Student: The target is RGS13 from Acrasis kona: MTTHRSRSNCIVGRTAIPPLEIMHIIEHPSLVHSLLKLSQQMHSEEYILLLIDIHDYHNSDAYQRLEKASFIYRTYIHPMSPMDVGVSQKTRRDIQRKIFEEEGILSRNVFSELECEVIRCTDDMLSKFKSHPVCVEITNQRMASIGNH

The starting minibinder is: MIELVDYFLEDGILRLAFVFNFDKNGESDDYVFTFSRRFSESDSKKDFLKFIETAQKKAERRAKEILKEAKQ

This is the structural model for those sequences.
């Protein structure tokens, strides 16, 4: 069972800069705008748009859950979708079963496995984005807030 | 209680969504129960209404089970 997700930060004698993760970028309006432009240049914007829509679904009102889940499936996951992200067949079947089964519970986390799979597909994009001027500027500001003594 | 909040009919398949609002420790943890059934030209209005009524009862039973388990 035991999995440790986070660590206590000890500030005695040192300072840590948290790694920039793609979900942090998606939650930051100016960063996500720049990341989306980069993804368009790399012909992979569907991955970023999907992550944005999954984030929106996760935080949405339960009253909209079926509608938003159906939209995500038809837009990104269905093989004939306009923005098919090419996920594994196991992931497609699992999501299709959860969304369209005869009786079920539609969790806000129904796309968690898909999200993980897509995030791994963004590794190269994220590496390139970290050298982007907007990202460099924010990193420099974080380094400055840590302080030079 | 349990509310029918959404339905979609697509490709002959009717999908229903019922919301059960469940707060635990001040956090919203709502359940969305879903039910799907294929409908054809041979199905009547009574068949449709019975499907909704049956789904409503199943959702209410499921919500009571969840509440019982949460009481511990």
């Amino acid at each position: 069972m035991t999995t440790h997700r986070s660590r206590s930060n000890c500030i005695v004698g040192r300072t840590a800069i948290p790694p920039l993760e793609i979900m942090h970028i998606i939650e930051h309006p100016s960063l996500v705008h720049s990341l989306l432009k980069l993804s368009q240049q790399m012909h992979s914007e569907e991955y970023i748009l999907l992550l944005i829509d999954i984030h929106d679904y996760h935080n949405s009102d339960a009253y909209q859950r079926l509608e938003k889940a159906s939209f995500i499936y038809r837009t990104y996951i269905h093989p004939m979708s306009p923005m098919d992200v090419g996920v594994s067949q196991k992931t497609r079947r699992d999501i299709q079963r959860k969304i369209f089964e005869e009786e079920g519970i539609l969790s806000r986390n129904v796309f968690s496995e898909l999200e993980c799979e897509v995030i791994r597909c963004t590794d190269d994009m994220l590496s390139k984005f970290k050298s982007h001027p907007v990202c460099v500027e924010i990193t420099n500001q974080r380094m400055a807030s840590i302080g030079n003594h | 209680m349990i509310e029918l909040v959404d339905y979609f009919l697509e490709d002959g398949i009717l999908r229903l969504a019922f919301v059960f609002n469940f707060d635990k420790n001040g956090e919203s943890d709502d359940y969305v129960f879903t039910f799907s059934r294929r409908f054809s030209e041979s199905d009547s209005k009574k068949d449709f209404l019975k499907f909704i009524e049956t789904a409503q009862k199943k959702a209410e039973r499921r919500a009571k089970e969840i509440l019982k388990e949460a009481k511990q």

Tutor: Every structure and outcome we discuss is computed, and none is measured.

Student: The first candidate gives the binder Asp6→Gly, Arg15→Phe, Ser28→Lys and Phe33→Tyr. How does it fare?

Tutor: Predicted affinity falls, so the start remains the running best. Gly6 removes a like charge near the target's Glu67, but Phe15, while still against its Phe100, loses arginine's hydrogen bond to Ser70. The binder's Lys58 also stops packing on the target's Glu103. No single substitution can be blamed.

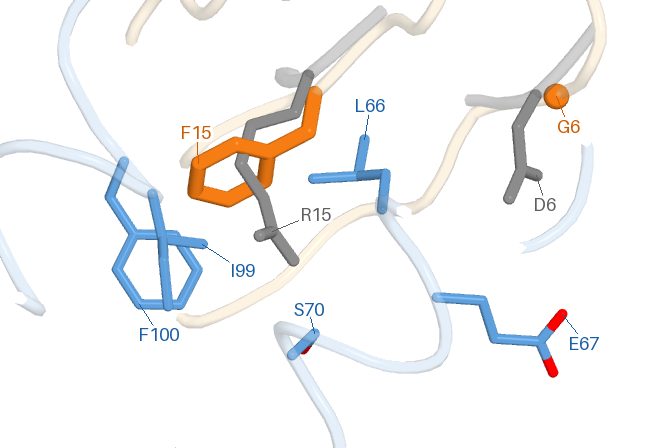
Arg15→Phe and Asp6→Gly near the target's Glu67, Ser70 and Phe100, with old side chains gray, new ones orange and target residues blue. Each close-up shows one of several predicted models, with close polar atoms joined by dashes; the text counts only contacts that most of the models share.

Student: What about Glu3→Lys, Val5→Leu, Phe8→Tyr and Lys58→Trp?

Tutor: That is predicted to be strongly deleterious. Trp58, in the binder's helix, lies against the target's Glu103 and Ile105 but cannot keep lysine's salt bridge to Glu103. Lys3 loses a hydrogen bond to the target's Tyr63. New salt bridges from the binder's Asp30 apparently cannot compensate.

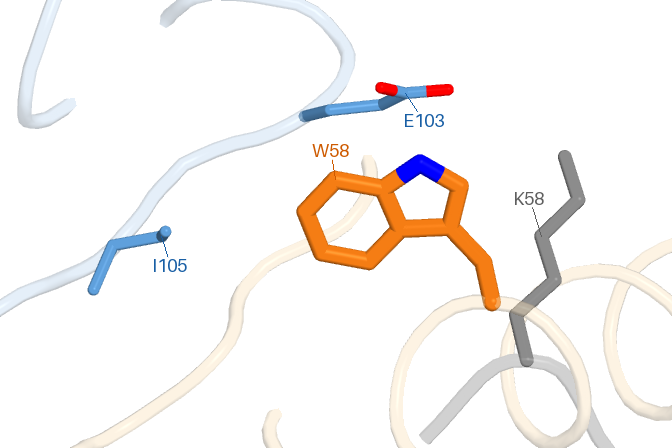
Lys58→Trp beside the target's Glu103 and Ile105.

Student: And Asp6→Glu, Val19→Ile and Ser36→Leu?

Tutor: Predicted affinity falls sharply, and the binder cannot be placed reliably. Val19 sat against the target's Ala62 and Tyr63, and Ser36 hydrogen-bonded to the backbone at its Glu101 and Glu102. Larger side chains might crowd these sites, but that is conjecture.

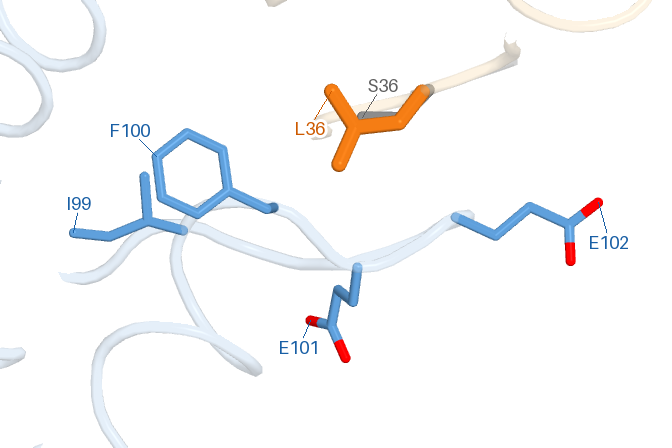
Ser36→Leu, laid onto the earlier pose, near the target's Phe100, Glu101 and Glu102.

Student: How do Asp30→Asn and Phe35→Trp do?

Tutor: They are far inferior by the score, with no trustworthy arrangement of the complex. Both sit on the binder's third strand, where Asp30 touched the target's Ala62 and Phe35 its Glu103. Either the lost charge or the larger ring could matter.

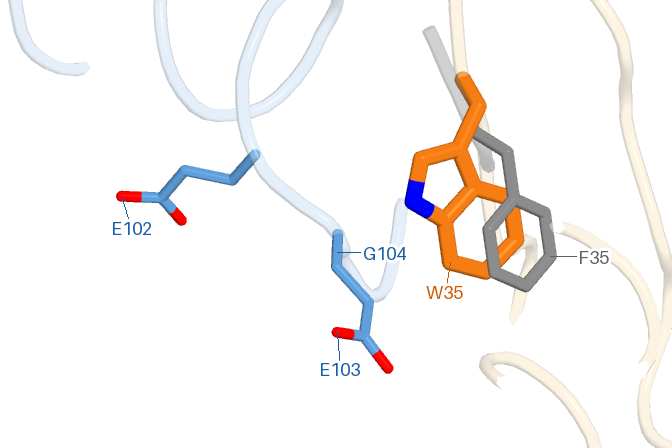
Phe35→Trp by the target's Glu102, Glu103 and Gly104.

Student: Suppose we take Arg15→Glu and Asp29→Glu.

Tutor: Predicted affinity drops steeply, and the docking becomes uncertain. Asp29 only grazed the target's Arg108, whereas Arg15 engaged its Ser70 and Phe100. A carboxylate may be unwelcome beside that aromatic ring, though neither substitution appears alone.

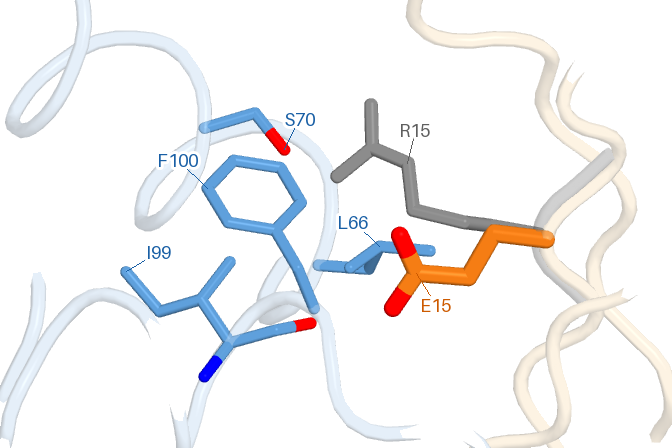
Arg15→Glu, laid onto the earlier pose, near the target's Leu66, Ser70 and Phe100.

Student: What comes of Thr34→Val, Ser36→Pro and Arg62→Met?

Tutor: Predicted affinity rises, making this the running best. Val34 gives up a hydrogen bond to the target's Gly104 but keeps their backbone pairing, and touches Leu66 as well as Leu106. Pro36 trades serine's hydrogen bonds for packing along the target's loop-side stretch from Phe100 to Glu103, and Met62 settles on its Gly104. Together they suggest that fitted nonpolar surface suits this region.

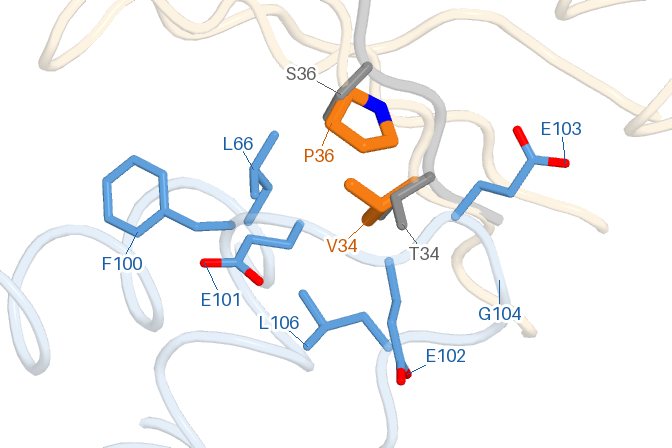
Thr34→Val and Ser36→Pro with the target's Leu66, Phe100 through Gly104, and Leu106.

Student: Building on that, what about Asp6→Ser and Arg15→Val?

Tutor: The pair is predicted to be beneficial and is carried forward. Ser6 removes the negative charge near the target's Glu67. Val15 loses the bond to its Ser70 but stays against Leu66 and Phe100, and the binder's Phe8 now reaches Phe100 too. Less repulsion and a more compact hydrophobic cluster could both contribute.

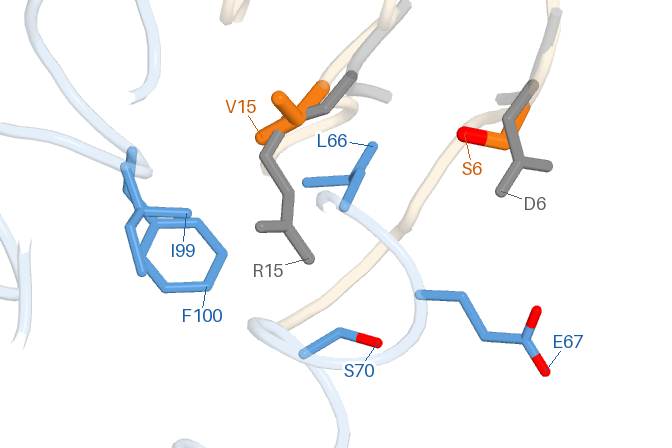
Arg15→Val and Asp6→Ser near the target's Leu66, Glu67, Ser70 and Phe100.

Student: And Phe8→Met with Phe33→Gln?

Tutor: That is inferior by the score. Met8 still meets the target's Leu66, Ser70 and Phe100, but Gln33 hardly reaches Ile105, on which phenylalanine rested. A polar amide is plausibly a poorer partner for that isoleucine.

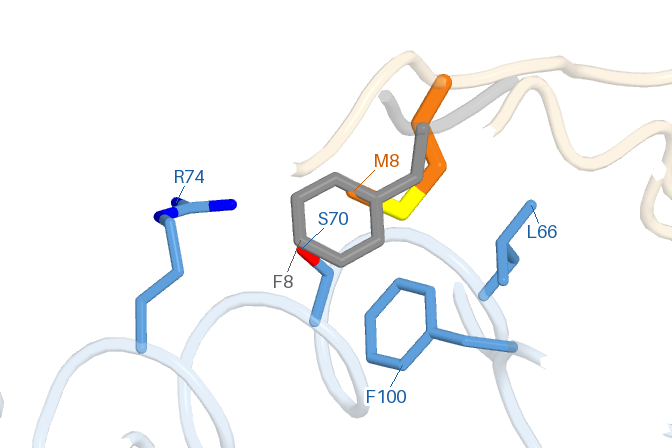
Phe8→Met among the target's Leu66, Ser70, Arg74 and Phe100.

Student: How about Ser6→Ile, Tyr7→Trp, Ile13→Gln and Val19→Phe?

Tutor: The set is predicted to be deleterious. Trp7 gains the target's Leu66 and Glu67, Phe19 keeps Ala62 and Tyr63, and Gln13 swaps packing on Phe100 for a hydrogen bond to its backbone. However, the binder's Phe8 comes away from Leu66, Ser70 and Phe100, perhaps displaced by the added bulk.

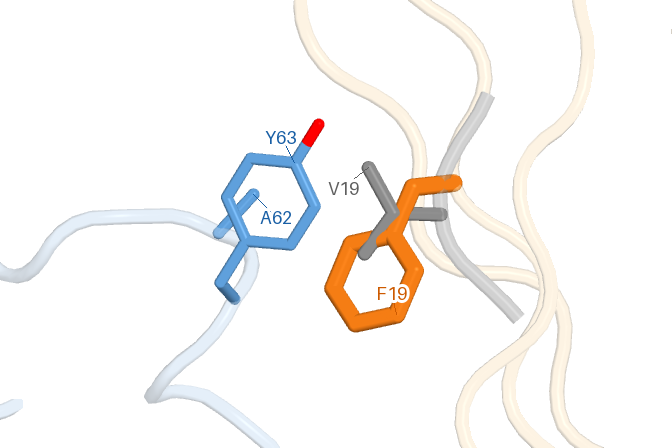
Val19→Phe against the target's Ala62 and Tyr63.

Student: What do Glu10→His and Ser28→Thr do?

Tutor: They are predicted to be neutral, so the running best stands. Glu10 hydrogen-bonded to the target's His78 and touched Phe100, while His10 packs on Tyr73 and His78, seemingly an even trade. Position 28 makes no lasting contact either way.

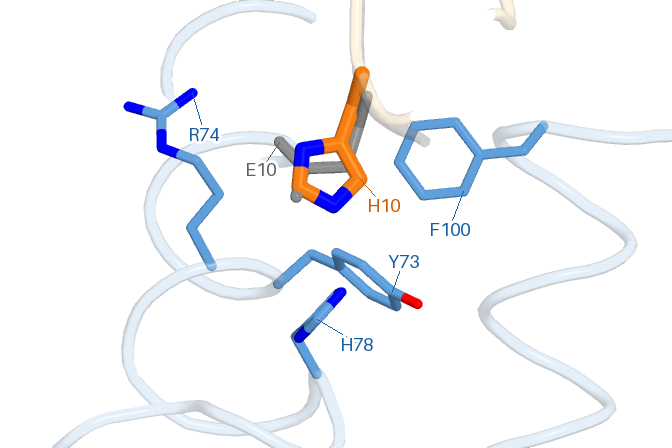
Glu10→His near the target's Tyr73, Arg74, His78 and Phe100.

Student: And Ile13→Val with Phe33→Tyr?

Tutor: Predicted affinity falls. Val13 still touches the target's Phe100 and Tyr33 its Ile105, so the contacts offer no explanation. Still, every candidate replacing Phe33 with something more polar has fared worse, always alongside other substitutions.

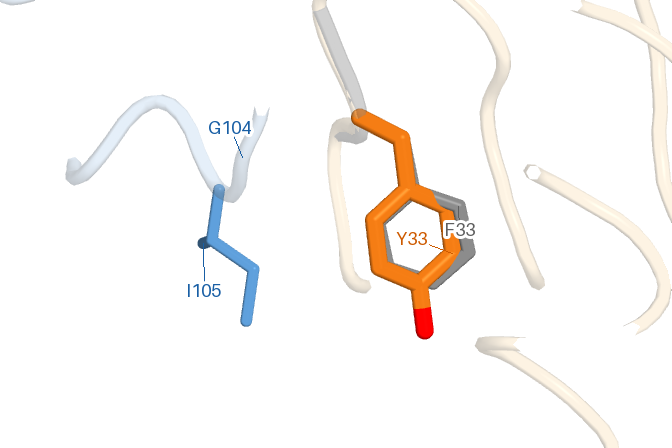
Phe33→Tyr beside the target's Gly104 and Ile105.

Student: What happens with Val5→Ala, Glu10→His, Asp11→Glu and Ala55→Ser?

Tutor: This candidate is superior by the score and becomes the running best. His10 now lies against the target's Tyr73 and Phe100, although the binder's Ile13 leaves Phe100. Glu11 keeps aspartate's hydrogen bond to the target's His78, Ala5 stays on its Tyr63, and Ser55 has no stable contact. Since His10 was in a neutral candidate earlier, the gain probably involves its companions.

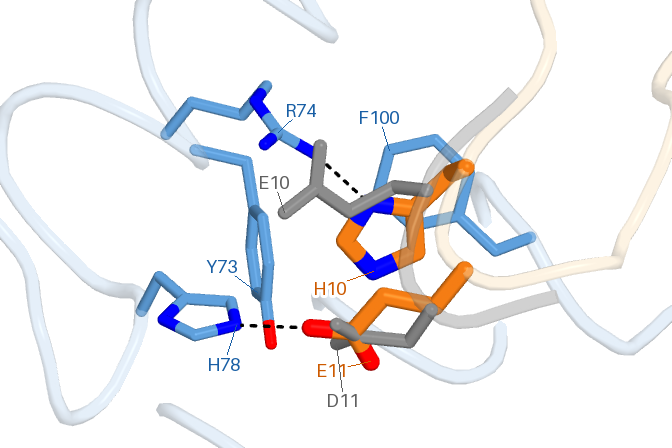
Glu10→His and Asp11→Glu near the target's Tyr73, His78 and Phe100.

Student: From there, what about Val15→Ile, Val32→Ile, Phe35→Asn and Lys58→Ser?

Tutor: Predicted affinity falls sharply, and no dependable complex emerges. Phe35 and Lys58 both held the target's Glu103, and short polar replacements would probably release it. The isoleucines also enlarge side chains that sat against its Leu66 and Leu106, so the cause is unresolved.

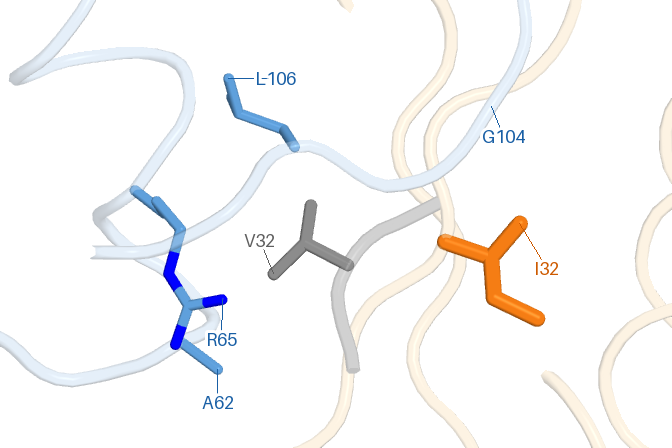
Val32→Ile, laid onto the earlier pose, near the target's Ala62, Arg65 and Leu106.

Student: And Tyr7→Val with Ala17→Ser?

Tutor: Predicted affinity holds about level, and neither is kept. Tyr7 only brushed the target's Leu66, so valine has little to lose. Ser17, nearly as small as alanine, still rests on that leucine.

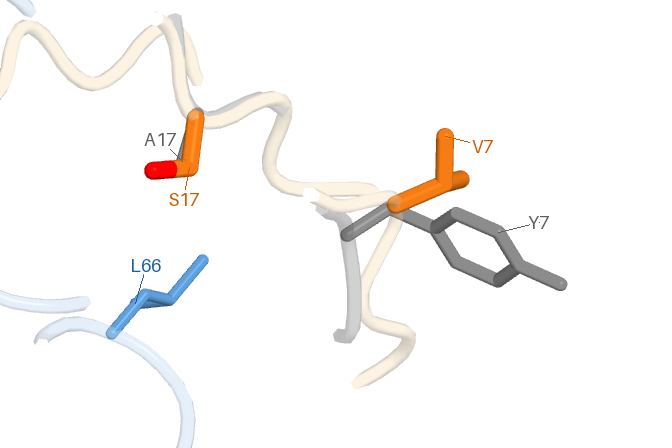
Ala17→Ser and Tyr7→Val near the target's Leu66.

Student: How do Val34→Leu and Phe35→Tyr compare?

Tutor: They roughly tie by the score, leaving the running best in place. Leu34 preserves the backbone bond to the target's Gly104 and adds Ile99, while the binder's Met62 loses Gly104. Tyr35 covers the target's Glu103 as phenylalanine did, so a hydroxyl seems tolerable there.

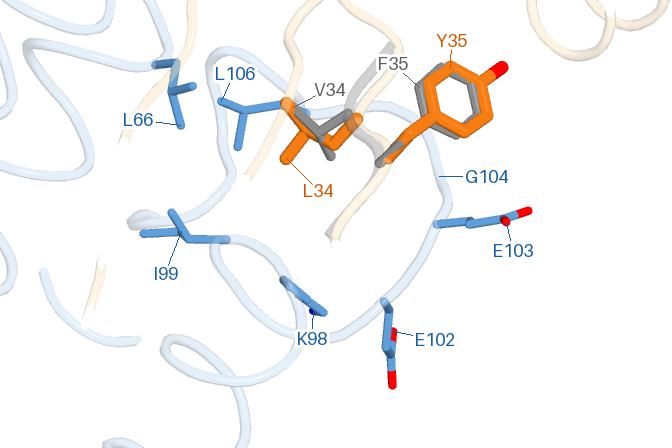
Val34→Leu and Phe35→Tyr with the target's Ile99, Glu103, Gly104 and Leu106.

Student: What about Ser6→Ala, Phe8→Leu, Val19→Ser and Asn21→Glu?

Tutor: These are predicted to be neutral and are not adopted. Leu8 keeps the target's Leu66 and Phe100 while giving up Ser70 and Arg74. Ser19 and Glu21 loosen their hold on its Tyr63, and Ala6 remains marginal. The binder's Glu3 gains a bond to Tyr63, and its Asp30 pairs with the target's Arg65 and Arg108, possibly offsetting the losses.

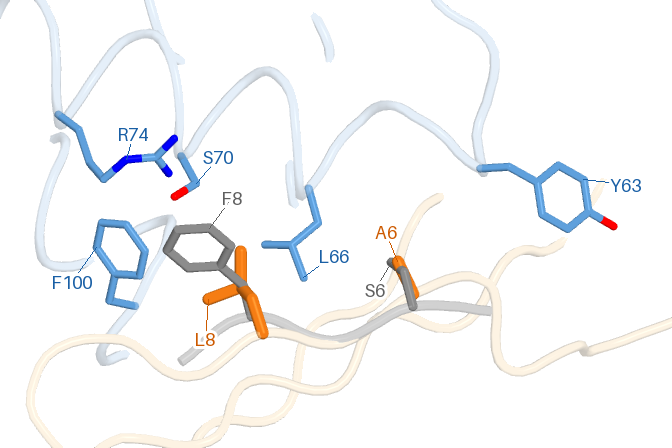
Phe8→Leu and Ser6→Ala near the target's Tyr63, Leu66 and Phe100.

Student: And Ser6→Asp with Val32→Ile?

Tutor: Predicted affinity falls. Asp6 returns a negative charge to the vicinity of the target's Glu67. Ile32 keeps its backbone bond to Leu106 but exchanges contact with Ala62 for Leu66. Repulsion or a shifted fit could be responsible.

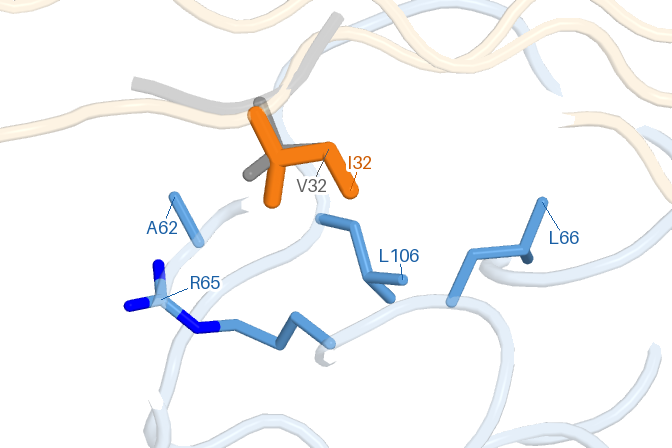
Val32→Ile among the target's Ala62, Arg65, Leu66 and Leu106.

Student: So which design is best overall?

Tutor: The one combining Thr34→Val, Ser36→Pro and Arg62→Met, then Asp6→Ser and Arg15→Val, then Val5→Ala, Glu10→His, Asp11→Glu and Ala55→Ser. It is far superior to the start by the score, with a confidently predicted interface: MIELASYFLHEGILVLAFVFNFDKNGESDDYVFVFPRRFSESDSKKDFLKFIETSQKKAERMAKEILKEAKQ

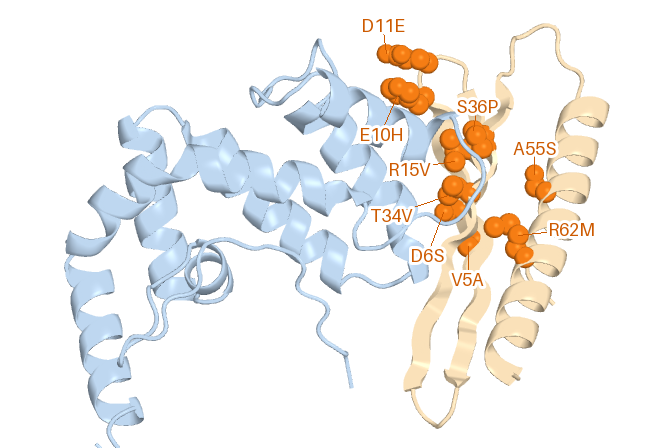
The final complex, with the target pale blue, the binder pale orange and side chains that differ from the start as orange spheres.

Student: What does this target want from a binder?

Tutor: The predictions favor a strand paired with the target's loop, through backbone bonds from binder positions 32 and 34 to Leu106 and Gly104. Along it, they favor valine at 32, phenylalanine at 33 over the target's Ile105, valine or leucine at 34, phenylalanine or tyrosine at 35, and proline at 36. The binder's Lys58 supplies a positive partner for the target's Glu103.

Around the target's Leu66 and Phe100, they favor phenylalanine or leucine at binder position 8, valine at 15 and a small residue at 17. His10 and Glu11 extend the interface to the target's Tyr73 and His78, while modest side chains at 5 and 19 suffice near its Tyr63. Position 6 does best with serine or alanine.

They disfavor acids at 6 or 15, extra bulk at 19 or 32, polar groups at 33, and losing Lys58. Because the substitutions came in groups, each of these preferences is an inference.